Target, an ArsR family transcriptional regulator from Pseudobdellovibrionaceae: MLAELVGSKTTEKCLIYLAGQGEAYPLEISKTFGISNTQVIRTLNKLEQADILVGQEVGRLRMYSLNSRWILAKELKAMLDKVLMMMPLEEQEKYFMKRKRPRKKNKVI

Starting antibody Fv, heavy and light variable domains: VH: EVQLVESGGGLVQPGGSLRLSCAASGFNGKAFYAHWVRQAPGKGLEWVASIDLYSGDTYYADSVKGRFTISADTSKNTAYLQMNSLRAEDTAVYYCARSFRASRDRALVYWGQGTLVTVSS VL: DIQMTQSPSSLSASVGDRVTITCRASQSISDKLAWYQQKPGKAPKLLIYSATTLRSGVPSRFSGSRSGTDFTLTISSLQPEDFATYYCQQGYTNPLTFGQGTKVEIK

The site combined the target's helix-and-loop stretch around Ala19 to Glu23 with a largely helical region from Lys77 to Met97. Heavy CDR-H3 lay against Leu84, Met85 and Leu89, CDR-H1 reached Gln21, Phe96 and Met97, and the light chain met Leu89, Glu90 and Glu93. Numbering runs sequentially along each chain, and residues not marked heavy or light are the target's. All structures and outcomes here were computed, and none was measured.

The heavy Ala102Ser/Val109Ile form was predicted to grip the target far less tightly than the start. Heavy Ala102 had rested on Leu84 and heavy Val109 on Leu89, but this design could not be placed reliably. A hydroxyl beside one leucine or extra bulk beside the other may have been responsible.

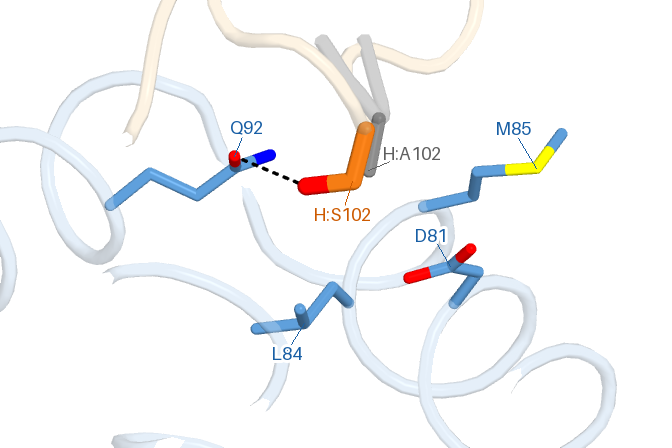
Heavy Ala102Ser is shown near target Asp81, Leu84, Met85 and Gln92, with the old side chain gray, the new one orange and target residues blue. In every panel, a dashed line is a polar contact in that particular model; only those that persist from model to model count as bonds in the text.

Versus the start, heavy Gly26Glu/Gly29Asn was predicted to bind much worse. Heavy Gly26 had only grazed Met97 and Lys98, and heavy Gly29 had grazed Gln21. No dependable pose emerged. Glycine permits unusual backbone angles, so losing two may have distorted CDR-H1.

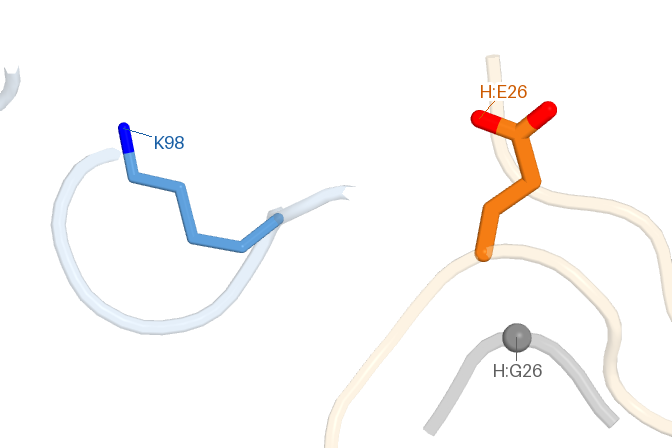
Heavy Gly26Glu is shown beside target Lys98.

Heavy Gly26Ala/Ala102Val helped binding in the prediction and became the current lead. Heavy Ala26 only brushed the Met97 to Lys100 stretch. Heavy Val102, however, lay against Asp81, Leu84 and Met85, where alanine had packed only on Leu84, and its backbone hydrogen-bonded to Gln92. Elsewhere, heavy Lys30 gained a salt bridge to Glu23 and heavy Phe32 reached Phe96, while heavy Arg101 lost its salt bridge to Asp81. Valine filling a mostly nonpolar patch seemed the likeliest explanation, although the replacements were not separated.

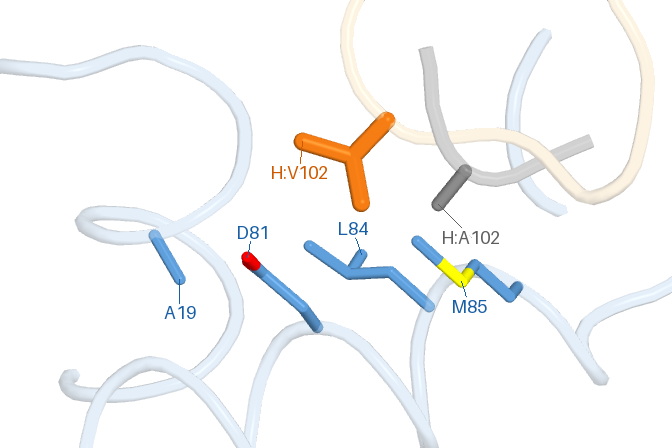
Heavy Ala102Val is shown with target Ala19, Asp81, Leu84 and Met85.

Relative to the current lead, heavy Lys30Arg/Arg101Phe/Val109Trp seemed to strongly disfavor complex formation, and the model found no convincing pose. Heavy Lys30 had paired with Glu23, which arginine could in principle also do. Phenylalanine could not reproduce the hydrogen bonds from heavy Arg101 to the backbone of Ala19 and Gly20, and tryptophan may have been too large beside Leu89.

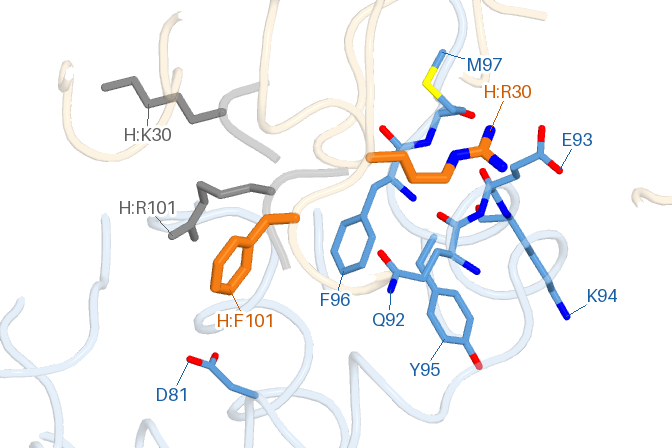
Heavy Arg101Phe and Lys30Arg are laid onto the earlier pose, with target Asp81 and Gln92 through Met97 drawn.

The heavy Ala26Gly/Ala31Gly form was expected to hold the target less tightly than the current lead. Heavy residue 26 stayed marginal, but heavy Gly31 gave up alanine's contact with Phe96 and merely skimmed Gly20. Heavy Phe32 also left Phe96. The salt bridge from heavy Arg101 to Asp81 returned without rescuing the design, which suggested that covering Phe96 mattered more.

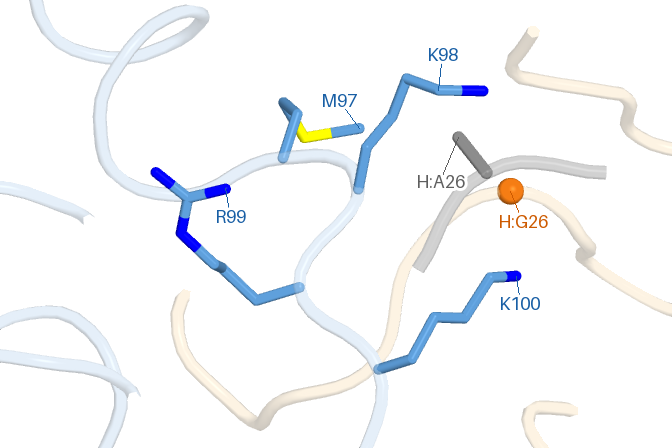
Heavy Ala26Gly is shown beside target Met97, Lys98, Arg99 and Lys100.

Against the current lead, heavy Tyr33Ile/Val102Ser was predicted to bind far worse, with no trustworthy pose. Heavy Tyr33 had made no stable target contact, whereas heavy Val102 had covered Asp81, Leu84 and Met85. A small polar serine was again a plausible mismatch for that patch, though the isoleucine could have contributed.

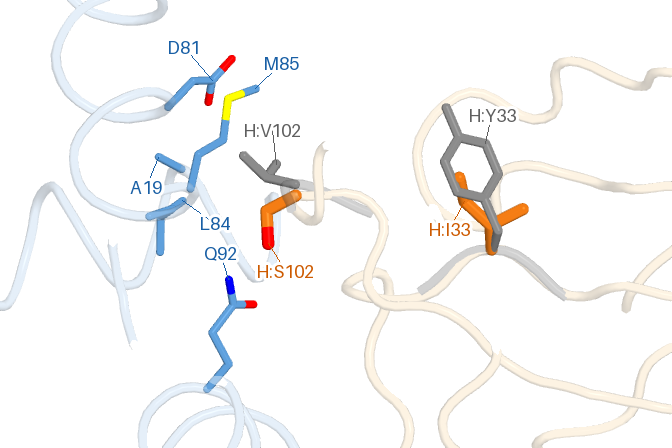
Heavy Val102Ser and Tyr33Ile are laid onto the earlier pose, with target Ala19, Asp81, Leu84, Met85 and Gln92.

Binding was modelled for heavy Phe27Lys/Arg104Leu, and the pair hurt it. Heavy Leu104 settled onto Met85, which arginine had only grazed, and heavy Arg101 regained Asp81. Heavy Phe27 had lightly touched Phe96, Met97 and Lys98, while its replacement put a positive charge near Lys98 and Lys100. Repulsion, or loss of the ring's support for the loop, may have outweighed the new packing.

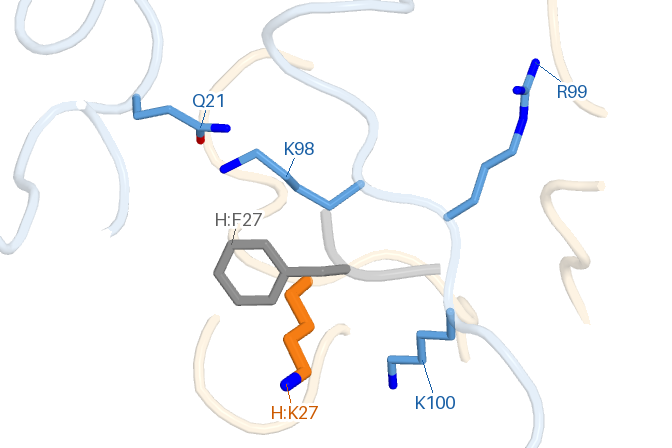
Heavy Phe27Lys is shown with target Gln21, Lys98, Arg99 and Lys100.

Heavy Phe27Asn/Phe100Ala appeared to make complex formation much less favorable than for the current lead, and no reliable placement was found. Heavy Phe27 had been peripheral, but heavy Phe100 had lain across Leu89, Gln92 and Glu93. Alanine could cover little of that surface, making it the more obvious suspect.

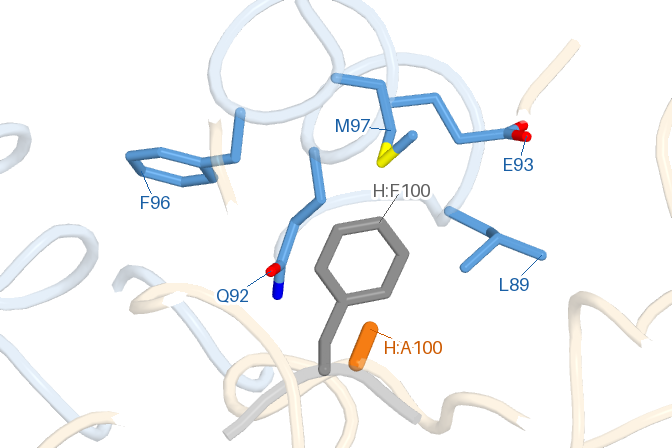
Heavy Phe100Ala is laid onto the earlier pose among target Leu89, Gln92, Glu93, Phe96 and Met97.

The heavy Gly29Leu/Lys30Pro form had a far looser predicted grip than the current lead. Heavy residue 29 made no lasting contact either way. Heavy Pro30 lost lysine's salt bridge to Glu23 and only skimmed Gly20 and Gln21, and heavy Phe32 came off Phe96. New contacts from heavy Ile51 and heavy Ala72 to the target's terminal Ile109 did not compensate. Proline may have bent the loop as well as removing the charge.

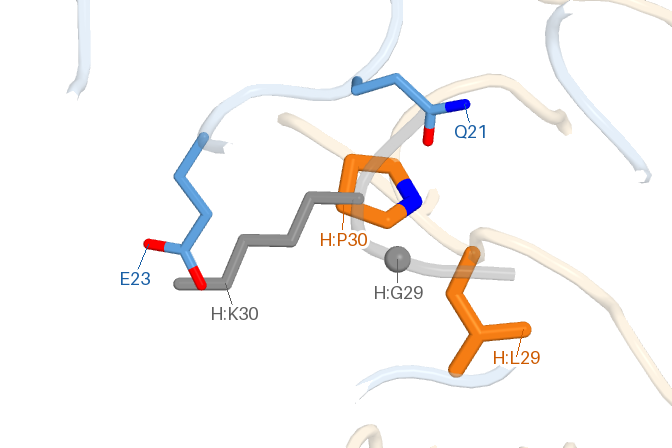
Heavy Lys30Pro and Gly29Leu are shown with target Gln21 and Glu23.

Versus the current lead, heavy Ala26Gly/Val102Ala with light Pro95Leu was computed to bind worse. This restored the starting heavy chain, and light residue 95 had no consistent target contact before or after. Heavy Ala102 packed only on Leu84 and lost the backbone bond to Gln92. The links from heavy Lys30 to Glu23 and heavy Phe32 to Phe96 went too, largely undoing the earlier gains.

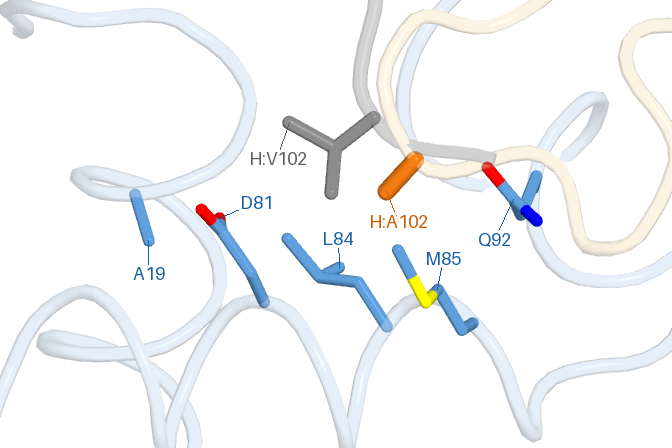
Heavy Val102Ala is shown with target Ala19, Asp81, Leu84, Met85 and Gln92.

Heavy Tyr54Phe/Arg101Lys badly hurt predicted binding and left the pose uncertain. Heavy Tyr54 had rested on Gly22, and heavy Arg101 had bonded to the backbone of Ala19 and Gly20 despite the nearby positive charge of Lys77. Lysine kept that charge clash but lacked arginine's broad hydrogen-bonding group. The missing tyrosine hydroxyl may also have counted.

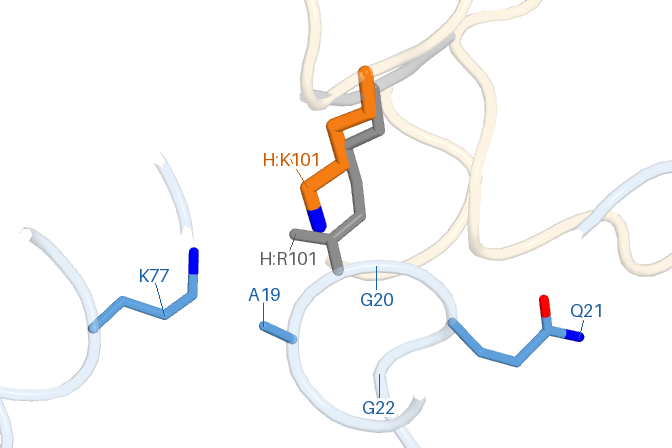
Heavy Arg101Lys is laid onto the earlier pose near target Ala19, Gly20, Gln21, Gly22 and Lys77.

Relative to the current lead, heavy Val102Phe/Arg104Phe seemed to weigh heavily against complex formation, and no credible pose resulted. Heavy Val102 had fitted against Asp81, Leu84 and Met85, with heavy Arg104 at the fringe by Met85 and Met86. Two aromatic rings probably needed more room than this surface offered.

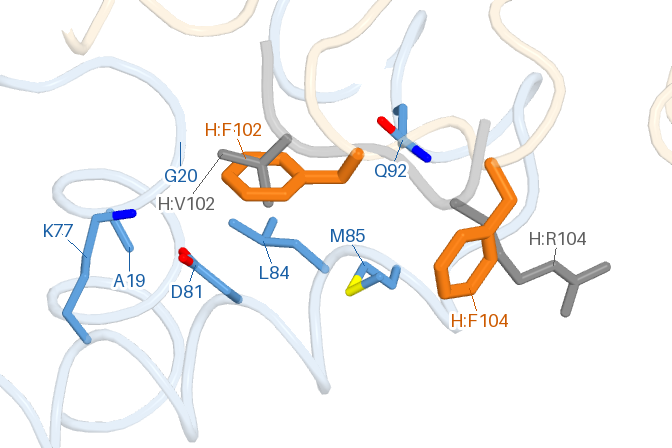
Heavy Val102Phe and Arg104Phe are shown with target Ala19, Gly20, Lys77, Asp81, Leu84, Met85 and Gln92.

The heavy Ala26Gly/Val102Ser form was predicted to grip far less tightly than the current lead, and it too could not be placed. Heavy Ala26 had been marginal and heavy Val102 well packed. This sequence differed from the start only by heavy Ser102, and the start did have a defined interface, which strengthened the case against a hydroxyl facing Leu84.

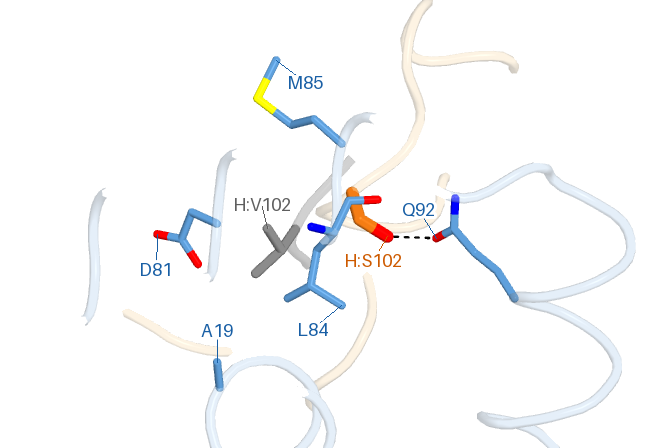
Heavy Val102Ser is shown with target Ala19, Asp81, Leu84, Met85 and Gln92.

Compared with the current lead, heavy Val102Ala with light Pro95Leu was expected to bind much worse. Packing at heavy residue 102 again shrank to Leu84, and light residue 95 stayed out of steady contact. Heavy Arg101 lost its bond to Ala19, while light Tyr49 and light Arg55 lost contacts with Leu89. Since heavy Ala26 was retained, it was evidently not enough to preserve the earlier improvement.

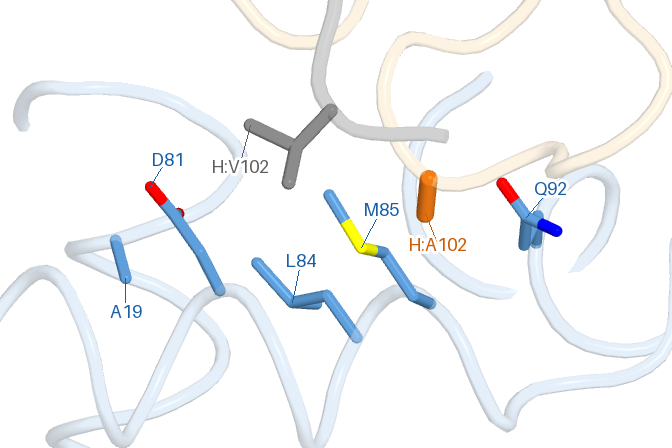
Heavy Val102Ala is drawn beside target Ala19, Asp81, Leu84, Met85 and Gln92.

Binding was computed for heavy Ala26Gly/Ala34Gln, which helped and gave a new current lead. Heavy Gly26 went from alanine's glancing contact to a backbone-to-backbone hydrogen bond with Lys98. Heavy Asn28 gained backbone bonds with Gln21 and Phe96 and packed against Phe96. Heavy residue 34 had no steady target contact in either form. Earlier returns to glycine had not produced this arrangement, so the glutamine may have helped shape CDR-H1 from behind.

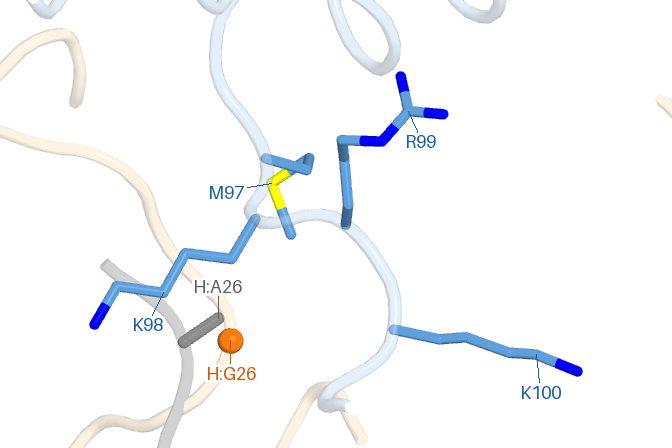
Heavy Ala26Gly is drawn with target Met97, Lys98, Arg99 and Lys100.

Relative to that lead, heavy Tyr33Thr/Ala107Pro/Val109Ala seemed to favor complex formation, and all three were carried forward. Heavy residues 33 and 107 had no stable contact before or after, and heavy Ala109 still met Leu89 as valine had. The one gain was heavy Phe100 reaching Met97. Proline may have stiffened CDR-H3, or the smaller side chains let it settle, but the contacts explained little.

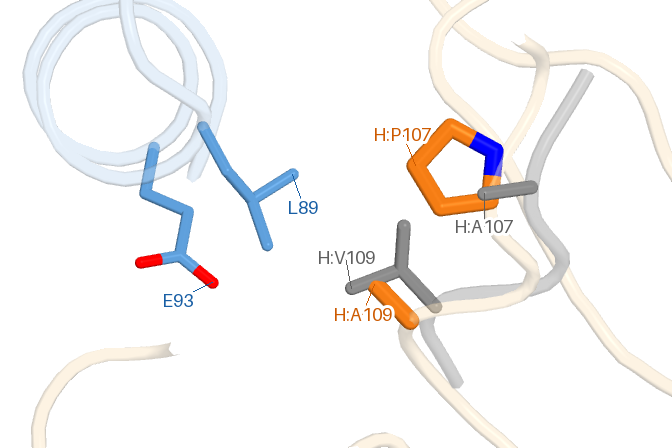
Heavy Val109Ala and Ala107Pro are shown with target Leu89 and Glu93.

The heavy Ala31Gly/Phe32Trp form with light Arg55Tyr was predicted to grip less tightly than the current lead. Heavy Gly31 lost alanine's packing on Gln21 and Phe96, and heavy Trp32 kept Met97 but not Phe96. Heavy Asn28 also let go of Tyr17 and Phe96. Light Tyr55 stayed on Leu89 but traded arginine's salt bridge with Glu93 for a hydrogen bond and packing. Once more, heavy Arg101 regained Asp81 while Phe96 was uncovered.

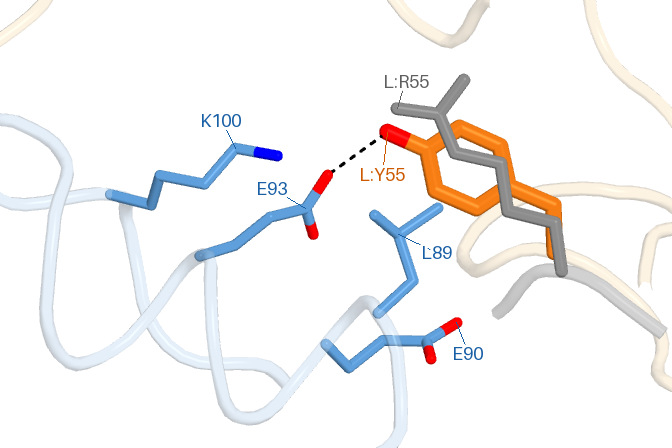
Light Arg55Tyr is shown with target Leu89, Glu90, Glu93 and Lys100.

The best design overall carried heavy Tyr33Thr/Ala34Gln/Ala102Val/Ala107Pro/Val109Ala and the original light chain. It was predicted to bind far better than the start, with a confidently modelled interface.

Final sequence: VH: EVQLVESGGGLVQPGGSLRLSCAASGFNGKAFTQHWVRQAPGKGLEWVASIDLYSGDTYYADSVKGRFTISADTSKNTAYLQMNSLRAEDTAVYYCARSFRVSRDRPLAYWGQGTLVTVSS VL: DIQMTQSPSSLSASVGDRVTITCRASQSISDKLAWYQQKPGKAPKLLIYSATTLRSGVPSRFSGSRSGTDFTLTISSLQPEDFATYYCQQGYTNPLTFGQGTKVEIK

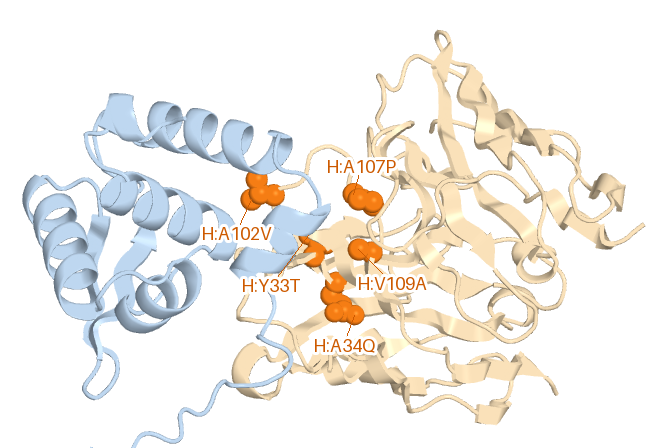
The final complex is shown with the target pale blue, the binder pale orange and side chains that differ from the start as orange spheres.

For this target, the predictions favored a compact nonpolar side chain at heavy 102, with valine covering Leu84 and Met85, and a phenylalanine at heavy 100 spanning Leu89 to Met97. They favored a CDR-H1 that enclosed Phe96 with heavy Asn28, Ala31 and Phe32, kept heavy Phe27 by Met97, and let heavy Gly26 bond to the Lys98 backbone. A small residue sufficed at heavy 109. The polar anchors were heavy Arg101 on the Ala19 and Gly20 backbone, heavy Lys30 on Glu23, heavy Tyr110 and light Arg55 on Glu93, and light Tyr49 on Glu90.

The predictions argued against serine at heavy 102. Less certainly, because replacements came in groups, they also disfavored alanine or phenylalanine there, extra bulk at heavy 109, glycine at heavy 31, and replacing heavy Phe27, Gly29 or Arg101. A salt bridge to Asp81 was not worth trading for the packing around Phe96.